Biochemist: The target is the 16S rRNA (guanine(966)-N(2))-methyltransferase RsmD.

Target sequence: MIAGNHGGRMLNAPRGRTTHPMGERVRGAMFNSLISELAGARVLDAYAGTGVVGLEALSRGAKEVVAVEQNRAAQKAITENMQTLNVNYPEYTLFRGRMQQFLGMRSADEFDVIFVDPPYYDFNMHLSTVERIFGLLKPGGLMVLSKPGKCEEVVLPSGIVVVDNRSYGEAHLSYYRREGA

Starting minibinder: QILDFKDLSEEEIKELIRQSVKNVFDEYGGSDKGIVPGLDSLYVKFGPFFDQNPELQDFFVEVVKEFRKKRRQQ

This is the structural model for those sequences.
């Protein structure tokens, strides 16, 4: 693999989005369900990949996005996509690091909507981090978690409830609401 | 504006980071609504140094955690 001498992930071989868990069709269905949530929202795109989820959120009316991505090749793709779309700080901020580092800098109650799409092949190893991400939701905020069909259960903090679950082949989207809006 | 740090030692850059983070916490005091945007602005400002020296990013994160701990104790 030629993804340079990096501190992040090698790029996966298949780039056909029809075989990726969060492909264009799944992403479209997800965003159609979120119309009322995104208008004027502050959004976190955790495990951003090439940034398409966060950039779509801006296109659909989000006020600002913070994206987290540790892989250098993915970071470069995000930067190129930002240039193509003429998207800059403060509308879009890319944190070039691990999600655990990002969490160490943030406070509770920051985001209206959070997207969480960890790599499926080691999904269970990210669960403790996913559980910490709930703390960044504002009261009434929504988290969308993309997960494989078989994985360990997410431990929900007090005040977090499941409000929907959707399956799209290998991709499973769980929608969590933080009470108190 | 990106500051010109061309002739600063690593320790001088670390001190600038610490002073900058302190200034954000001093200015916004008791409000995460002000502190978080201020920290995001600093992260963007110091980005070129973090790209060249990832240990400076780790230092930035630890300094932020230090000030959050102090604020919570106060």
């Amino acid at each position: 693999m030629i993804a340079g001498n990096h501190g992040g992930r090698m790029l996966n071989a298949p780039r056909g989005r029809t075989t990726h868990p969060m492909g264009e069709r799944v992403r479209g269905a997800m965003f159609n369900s979120l119309i009322s949530e995104l208008a004027g929202a502050r959004v976190l795109d955790a495990y951003a990949g090439t940034g398409v989820v966060g950039l779509e959120a801006l296109s659909r009316g989000a006020k600002e996005v913070v994206a987290v991505e540790q892989n250098r090749a993915a970071q470069k793709a995000i930067t190129e996509n930002m240039q193509t779309l003429n998207v800059n700080y403060p509308e879009y901020t890319l944190f070039r690091g691990r999600m655990q580092q990002f969490l160490g800098m943030r406070s509770a109650d920051e985001f209206d909507v959070i997207f969480v799409d960890p790599p499926y092949y080691d999904f269970n190893m990210h669960l403790s981090t996913v559980e910490r991400i709930f703390g960044l939701l504002k009261p009434g905020g929504l988290m969308v978690l993309s997960k494989p069909g078989k994985c360990e259960e997410v431990v929900l903090p007090s005040g977090i409830v499941v409000v929907d679950n959707r399956s799209y082949g290998e991709a499973h989207l769980s929608y969590y609401r933080r009470e108190g809006a | 504006q990106i500051l010109d740090f061309k002739d600063l030692s690593e320790e001088e850059i670390k001190e600038l980071i610490r002073q900058s983070v302190k200034n954000v916490f001093d200015e916004y005091g008791g409000s995460d609504k002000g502190i978080v945007p201020g920290l995001d602005s600093l992260y963007v400002k110091f980005g070129p140094f973090f790209d060249q020296n990832p240990e400076l990013q780790d230092f930035f994160v630890e300094v932020v955690k230090e000030f959050r701990k102090k604020r919570r104790q106060q």

Structural biologist: All structures here are predictions, and effects on binding are computed from their interfaces rather than measured.

Biochemist: What does D40W do to the binder?

Structural biologist: It is expected to hurt. A bulky aromatic replaces an acid in helix 2, but neither version settles reliably on the target, so contacts cannot tell us why. The starting design remains the parent.

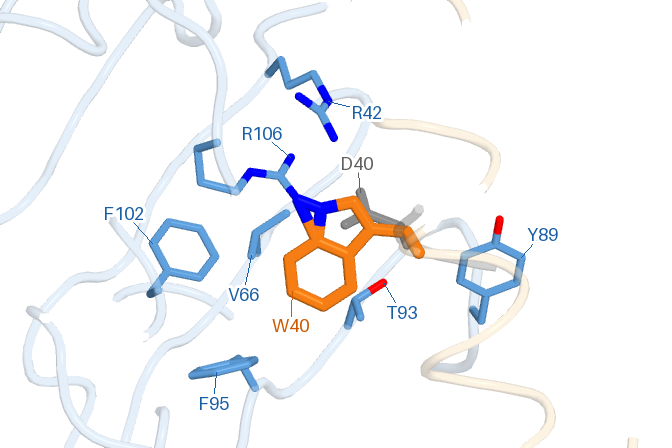
D40W near target Arg42, Tyr89 and Arg106, with the old side chain gray, the new one orange and target residues blue. Only one of the repeated predictions is pictured each time, with dashes for its possible hydrogen bonds; only those that persist from model to model count as bonds in the text.

Biochemist: And S41L/D58E?

Structural biologist: Predicted affinity is about the same. Helix 2 gains a hydrophobic side chain and an acid in helix 3 lengthens, yet the binder's placement is still uncertain. The parent stays.

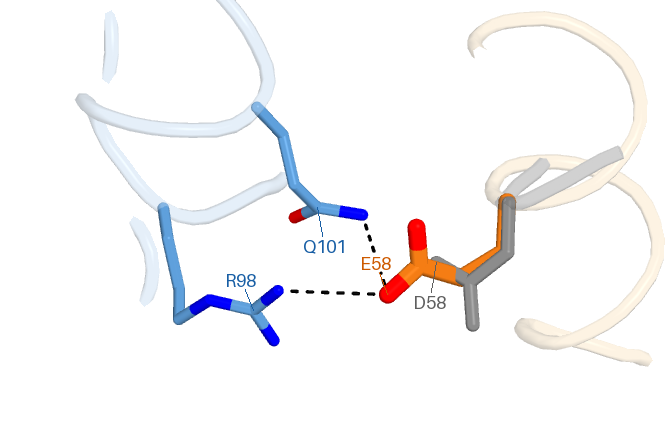
D58E with target Arg98 and Gln101.

Biochemist: What about V44F/D51E, both in helix 2?

Structural biologist: The predicted effect is neutral. The larger hydrophobic group and longer acid leave the binding mode unresolved, and neither is kept.

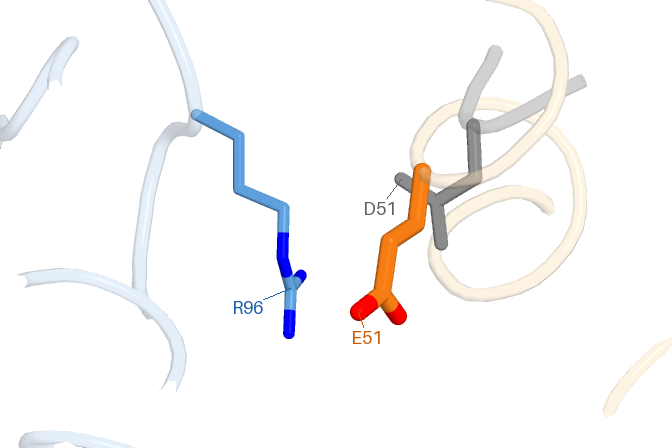
D51E with target Arg96.

Biochemist: How does G47S/P54D fare?

Structural biologist: The modelled interface improves, making this the new parent. The binder now takes a defined position, with its Asp54 in helix 3 forming a salt bridge to target Arg72. Ser47, in binder helix 2, has no consistent partner. The charge pair may anchor the complex, but replacing glycine and proline could also steady the helices, so the credit cannot be assigned.

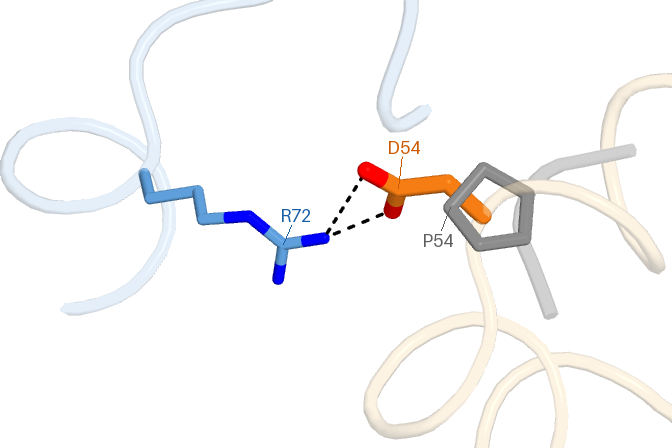
P54D with target Arg72.

Biochemist: On that parent, what happens with Y43W/R68E?

Structural biologist: Predicted affinity is much lower, and the variant is dropped. In the parent, Tyr43 in helix 2 lies against target Phe95 and hydrogen-bonds to the backbone of target Arg96. Binder Arg68, in helix 3, rests on target Met105 and hydrogen-bonds to its backbone and to target Ser107. With both replaced, no dependable binding mode remains. Tryptophan may be too large, or glutamate may be a poor substitute for a hydrogen-bond donor.

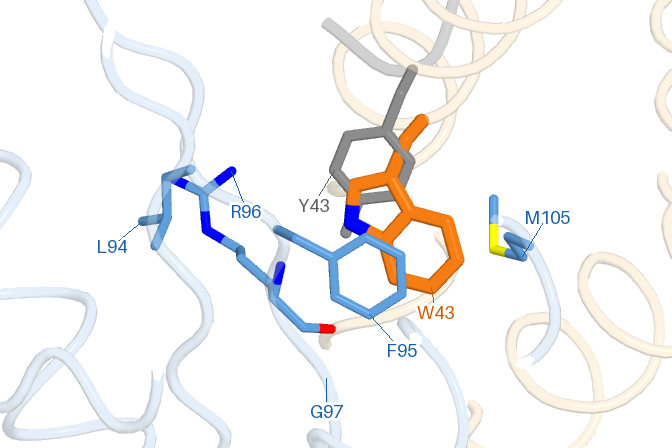
Y43W with target Phe95, Arg96 and Met105.

Biochemist: What about K65L in helix 3?

Structural biologist: It outperforms the parent in silico and takes its place. Lysine and leucine both sit against target Gly104, where the lack of a side chain leaves helical backbone exposed. Leucine plausibly covers that spot without bringing a positive charge toward an arginine-rich surface. The gain comes despite binder Asp32 and Arg68 losing their hydrogen bonds to target Ser107.

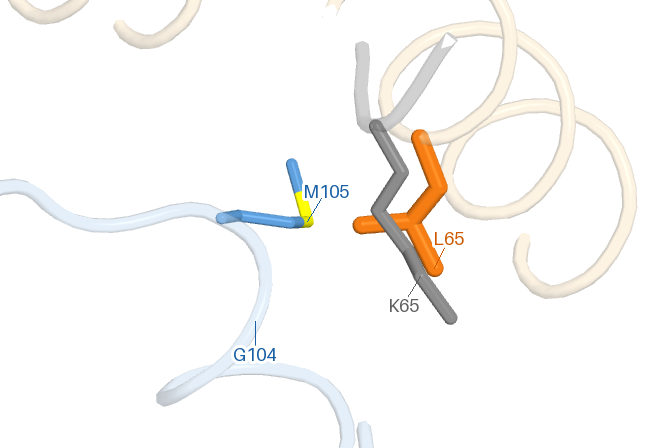
K65L with target Gly104 and Met105.

Biochemist: What comes of D40T/D54Q/F60M?

Structural biologist: The modelled interface deteriorates sharply, so we keep the parent. There, binder Asp40 bridges target Arg42 and Arg106, though it also lies near the like-charged target Glu110. Binder Asp54 pairs with target Arg72, and Phe60, in binder helix 3, leans on target Met105. The variant has no reliable placement. Removing two acids that face arginines is a likely cause, but losing the aromatic ring may contribute.

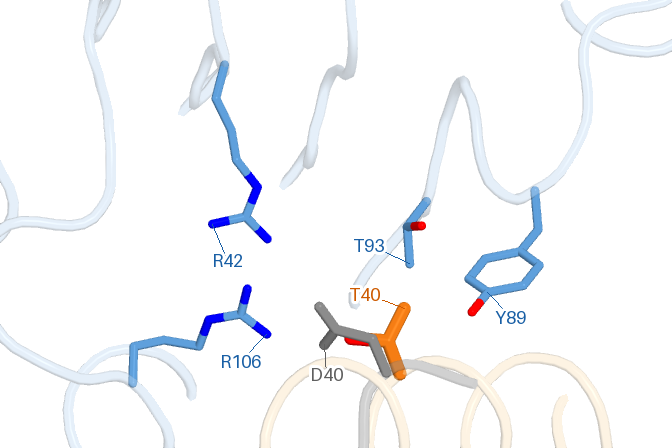
D40T with target Arg42, Tyr89, Thr93 and Arg106.

Biochemist: And R71W, near the end of helix 3?

Structural biologist: The predicted effect is negative, and it is not kept. Neither side chain makes lasting contact with the target, so the contacts offer no explanation.

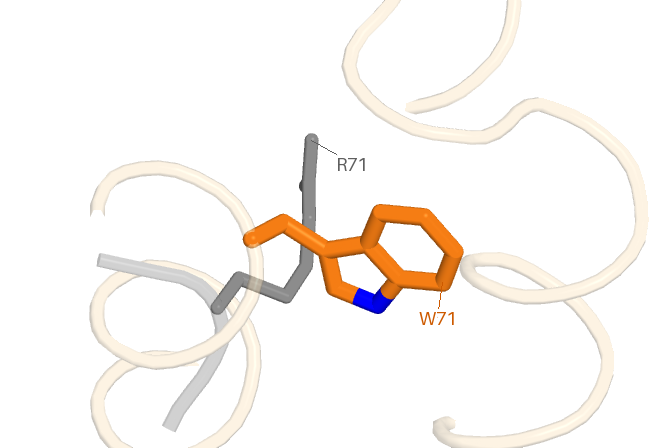
R71W, with no target residue close enough to draw.

Biochemist: How does D51P/D54S compare?

Structural biologist: It underperforms in silico and is set aside. Binder Asp51 forms a salt bridge with target Arg96 and a backbone hydrogen bond to target Arg72. Proline keeps only the hydrogen bond, while binder Ser54 just grazes the arginine that Asp54 paired with. Binder Gln57 gains a hydrogen bond to the backbone of target Arg96, but that apparently cannot offset two lost salt bridges.

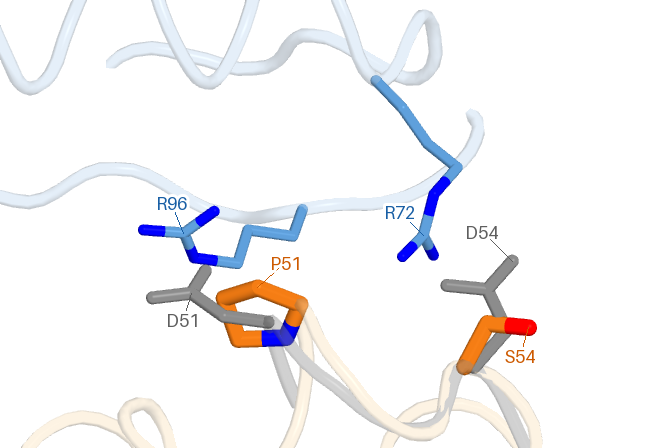
D51P/D54S with target Arg72 and Arg96.

Biochemist: What if the only mutation is D51Y?

Structural biologist: That is expected to hurt badly, and the parent stands. Tyrosine lies against target Arg96, but both the salt bridge and the backbone hydrogen bond to target Arg72 disappear. Binder Gln57 again reaches the backbone of target Arg96. Aromatic packing seems a poor trade for these polar contacts, and the hydrogen bond that proline retained may partly explain why that variant suffers less.

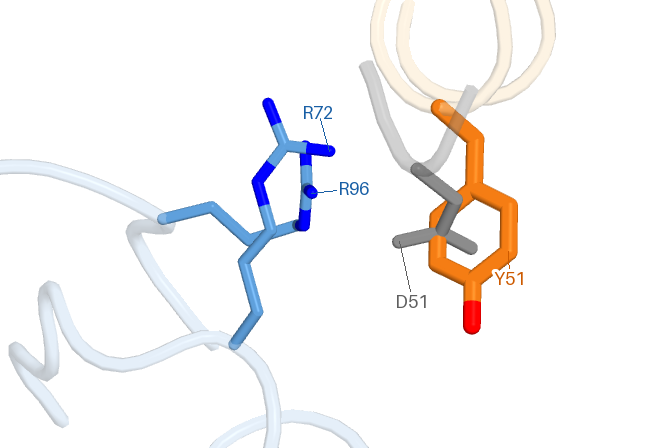
D51Y with target Arg72 and Arg96.

Biochemist: What does D32G/D54Y/V61I give?

Structural biologist: Much lower predicted affinity, so it is discarded. In the parent, Asp32 in helix 2 only brushes target Ser107, Asp54 pairs with target Arg72, and Val61 in helix 3 nestles against target Phe95 and Met105. The variant's position becomes uncertain. Losing the acid at binder position 54 again accompanies a setback, although a flexible glycine or crowding by isoleucine could also be responsible.

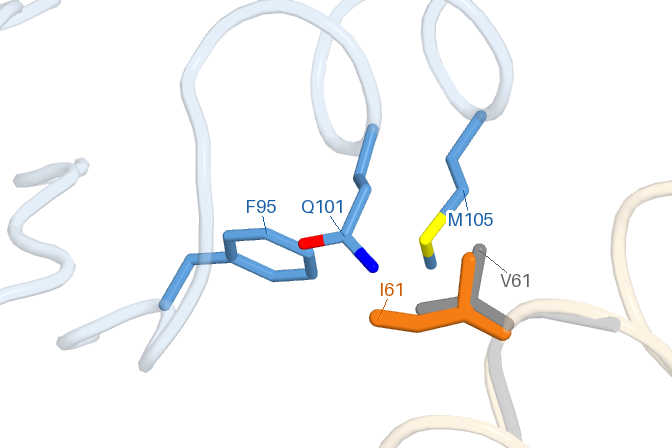
V61I with target Phe95, Gln101 and Met105.

Biochemist: And Y43H/D51E?

Structural biologist: The predicted effect is positive, and both mutations carry forward. Binder His43 preserves tyrosine's packing on target Phe95 and its hydrogen bond to the backbone of target Arg96, and now packs on that arginine too. Binder Glu51 retains both of aspartate's polar contacts while also lying along target Arg96.

Elsewhere, binder Asp40 meets target Thr93, binder Gln57 bonds to the backbone of target Arg96, and binder Asp58 pairs with target Arg98, while binder Val61 leaves target Phe95. A smaller ring and a longer acid may together fit this strand more snugly. D51E showed no benefit alongside V44F, but that binder had no defined placement.

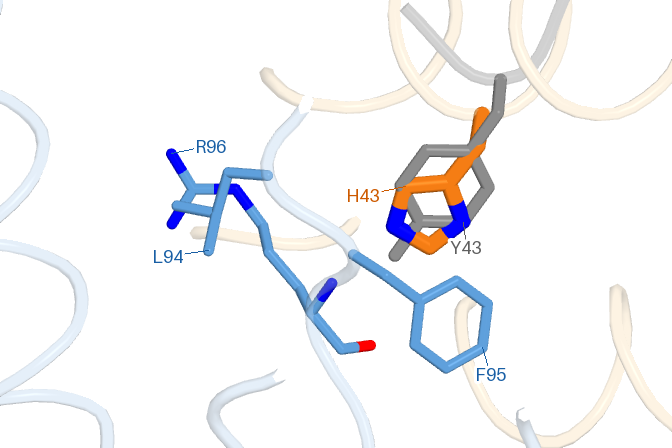
Y43H with target Leu94, Phe95 and Arg96.

Biochemist: What about Q57N/V64A/R68M, all in helix 3?

Structural biologist: Predicted affinity hardly moves, so the parent is retained. Binder Asn57 keeps glutamine's packing and backbone hydrogen bond at target Arg96. Binder Ala64 and Met68 still touch target Met105, but methionine cannot make arginine's hydrogen bonds to the backbone of target Gly104 and Arg106. Binder Asp54, Val61 and Leu65 gain packing, whereas binder Asp32 and His43 lose hydrogen bonds and Asp58 its salt bridge. These changes may roughly cancel.

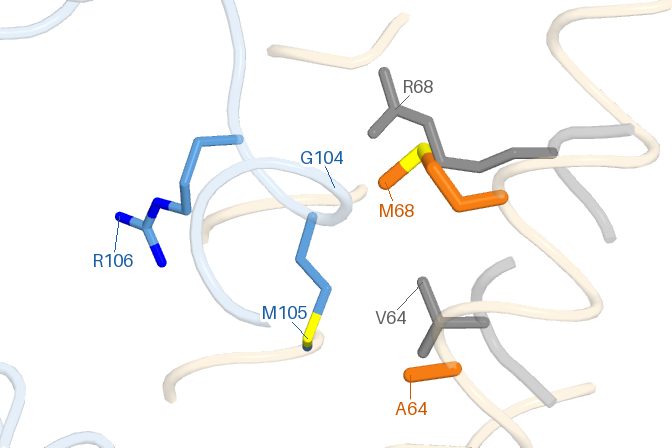
R68M and V64A with target Gly104, Met105 and Arg106.

Biochemist: How does V24I/P37R/D58E do?

Structural biologist: It is expected to help and becomes the parent. In binder helix 2, Pro37 scarcely reaches target Tyr89, whereas Arg37 forms a salt bridge with target Glu64, albeit close to the positive target Arg42. Binder Glu58 keeps aspartate's salt bridge to target Arg98 and hydrogen bond to target Gln101. Position 24, in binder helix 1, has no stable target contact either way.

Binder Gln57 trades its packing on target Arg96 for a hydrogen bond to target Gln101, and binder Asp32 loses a backbone hydrogen bond to target Ser107. The new charge pair is an appealing explanation, but no variant isolates it.

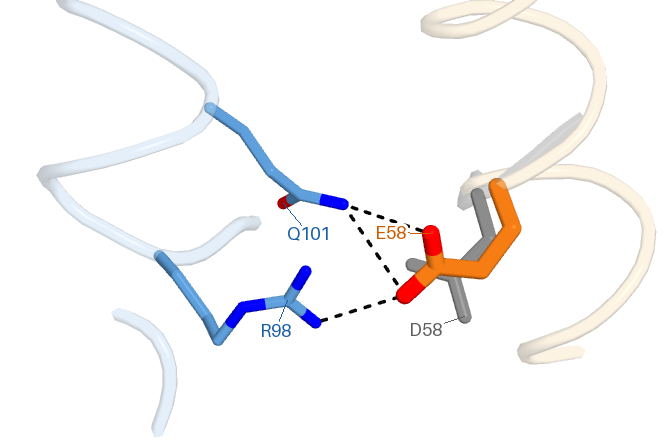
D58E with target Arg98 and Gln101.

Biochemist: What does R68M do by itself?

Structural biologist: The modelled interface scores about the same, and arginine stays. Methionine gives up the hydrogen bonds to the backbone of target Gly104 and Arg106 but still packs on target Met105. This suggests that the nonpolar length of the side chain matters more here than its charged tip.

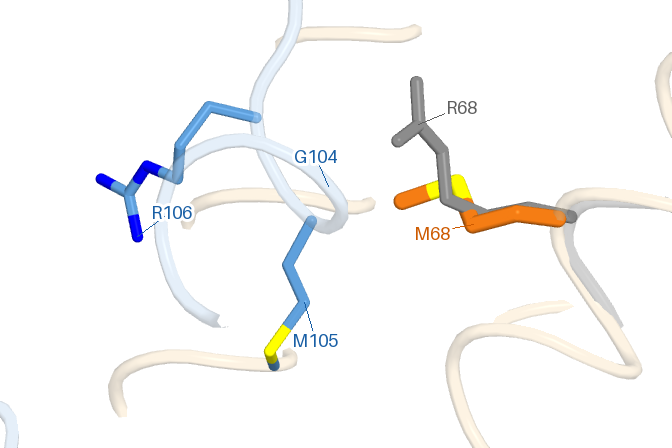
R68M with target Gly104, Met105 and Arg106.

Biochemist: And R18K/D32E?

Structural biologist: It matches the parent in silico and is not adopted. Position 18, in binder helix 1, has no persistent target partner with either residue. Binder Glu32 hydrogen-bonds to target Ser107, which aspartate only skims, and binder Leu65 gains contact with target Met105. Meanwhile, binder Arg68 loses its bond to the backbone of target Gly104. As with K65L, bonding to target Ser107 does not seem decisive.

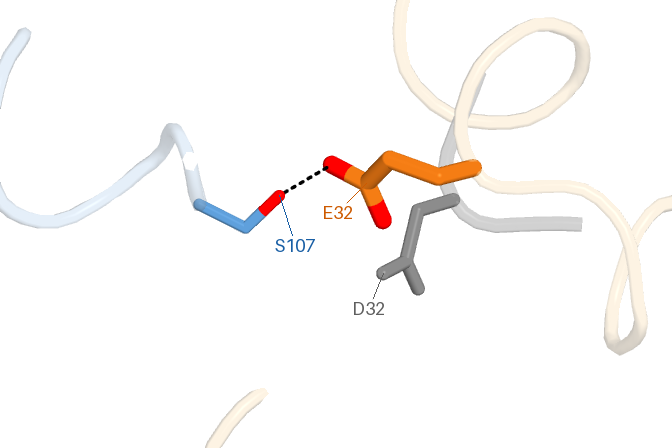
D32E with target Ser107.

Biochemist: Which design is best overall?

Structural biologist: The one combining V24I/P37R/Y43H/G47S/D51E/P54D/D58E/K65L. Its predicted affinity is far higher than the starting design's, and its interface is modelled with confidence.

Final sequence: QILDFKDLSEEEIKELIRQSVKNIFDEYGGSDKGIVRGLDSLHVKFSPFFEQNDELQEFFVEVVLEFRKKRRQQ

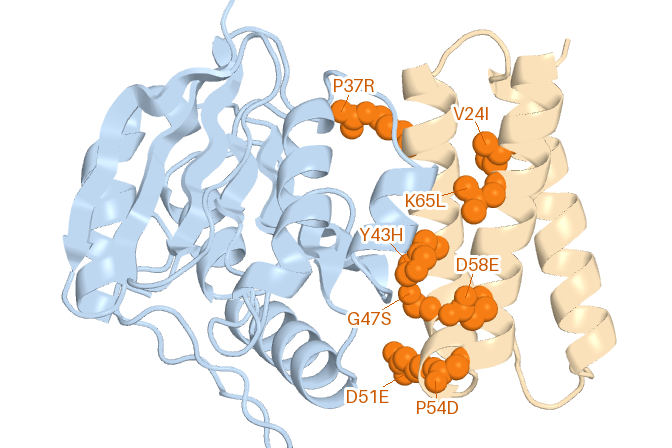
The final complex, with the target pale blue, the binder pale orange and side chains that differ from the start as orange spheres.

Biochemist: So what does this target want from a binder?

Structural biologist: The predictions favor acids on helices 2 and 3 facing the target's arginines: binder Asp40 for Arg42 and Arg106, Glu51 for Arg96, Asp54 for Arg72, and Glu58 for Arg98. In the opposite direction, binder Arg37 pairs with target Glu64.

They also favor a nonpolar face, with binder Phe60, Val61 and Val64 around target Met105, binder Leu65 over target Gly104, and binder Val36 and Val44 against target Arg106 and Tyr89, respectively. Binder position 68 accepts arginine or methionine. Position 43 suits a modest ring that can hydrogen-bond, such as histidine, beside target Phe95 and Arg96, while binder Gln57 adds polar links to that arginine's backbone and to target Gln101.

The predictions argue against tyrosine at binder position 51 and tryptophan at 40 or 71. Removing the acid at 54 and combining Y43W with R68E also look unfavorable, though that evidence comes only from variants with several mutations.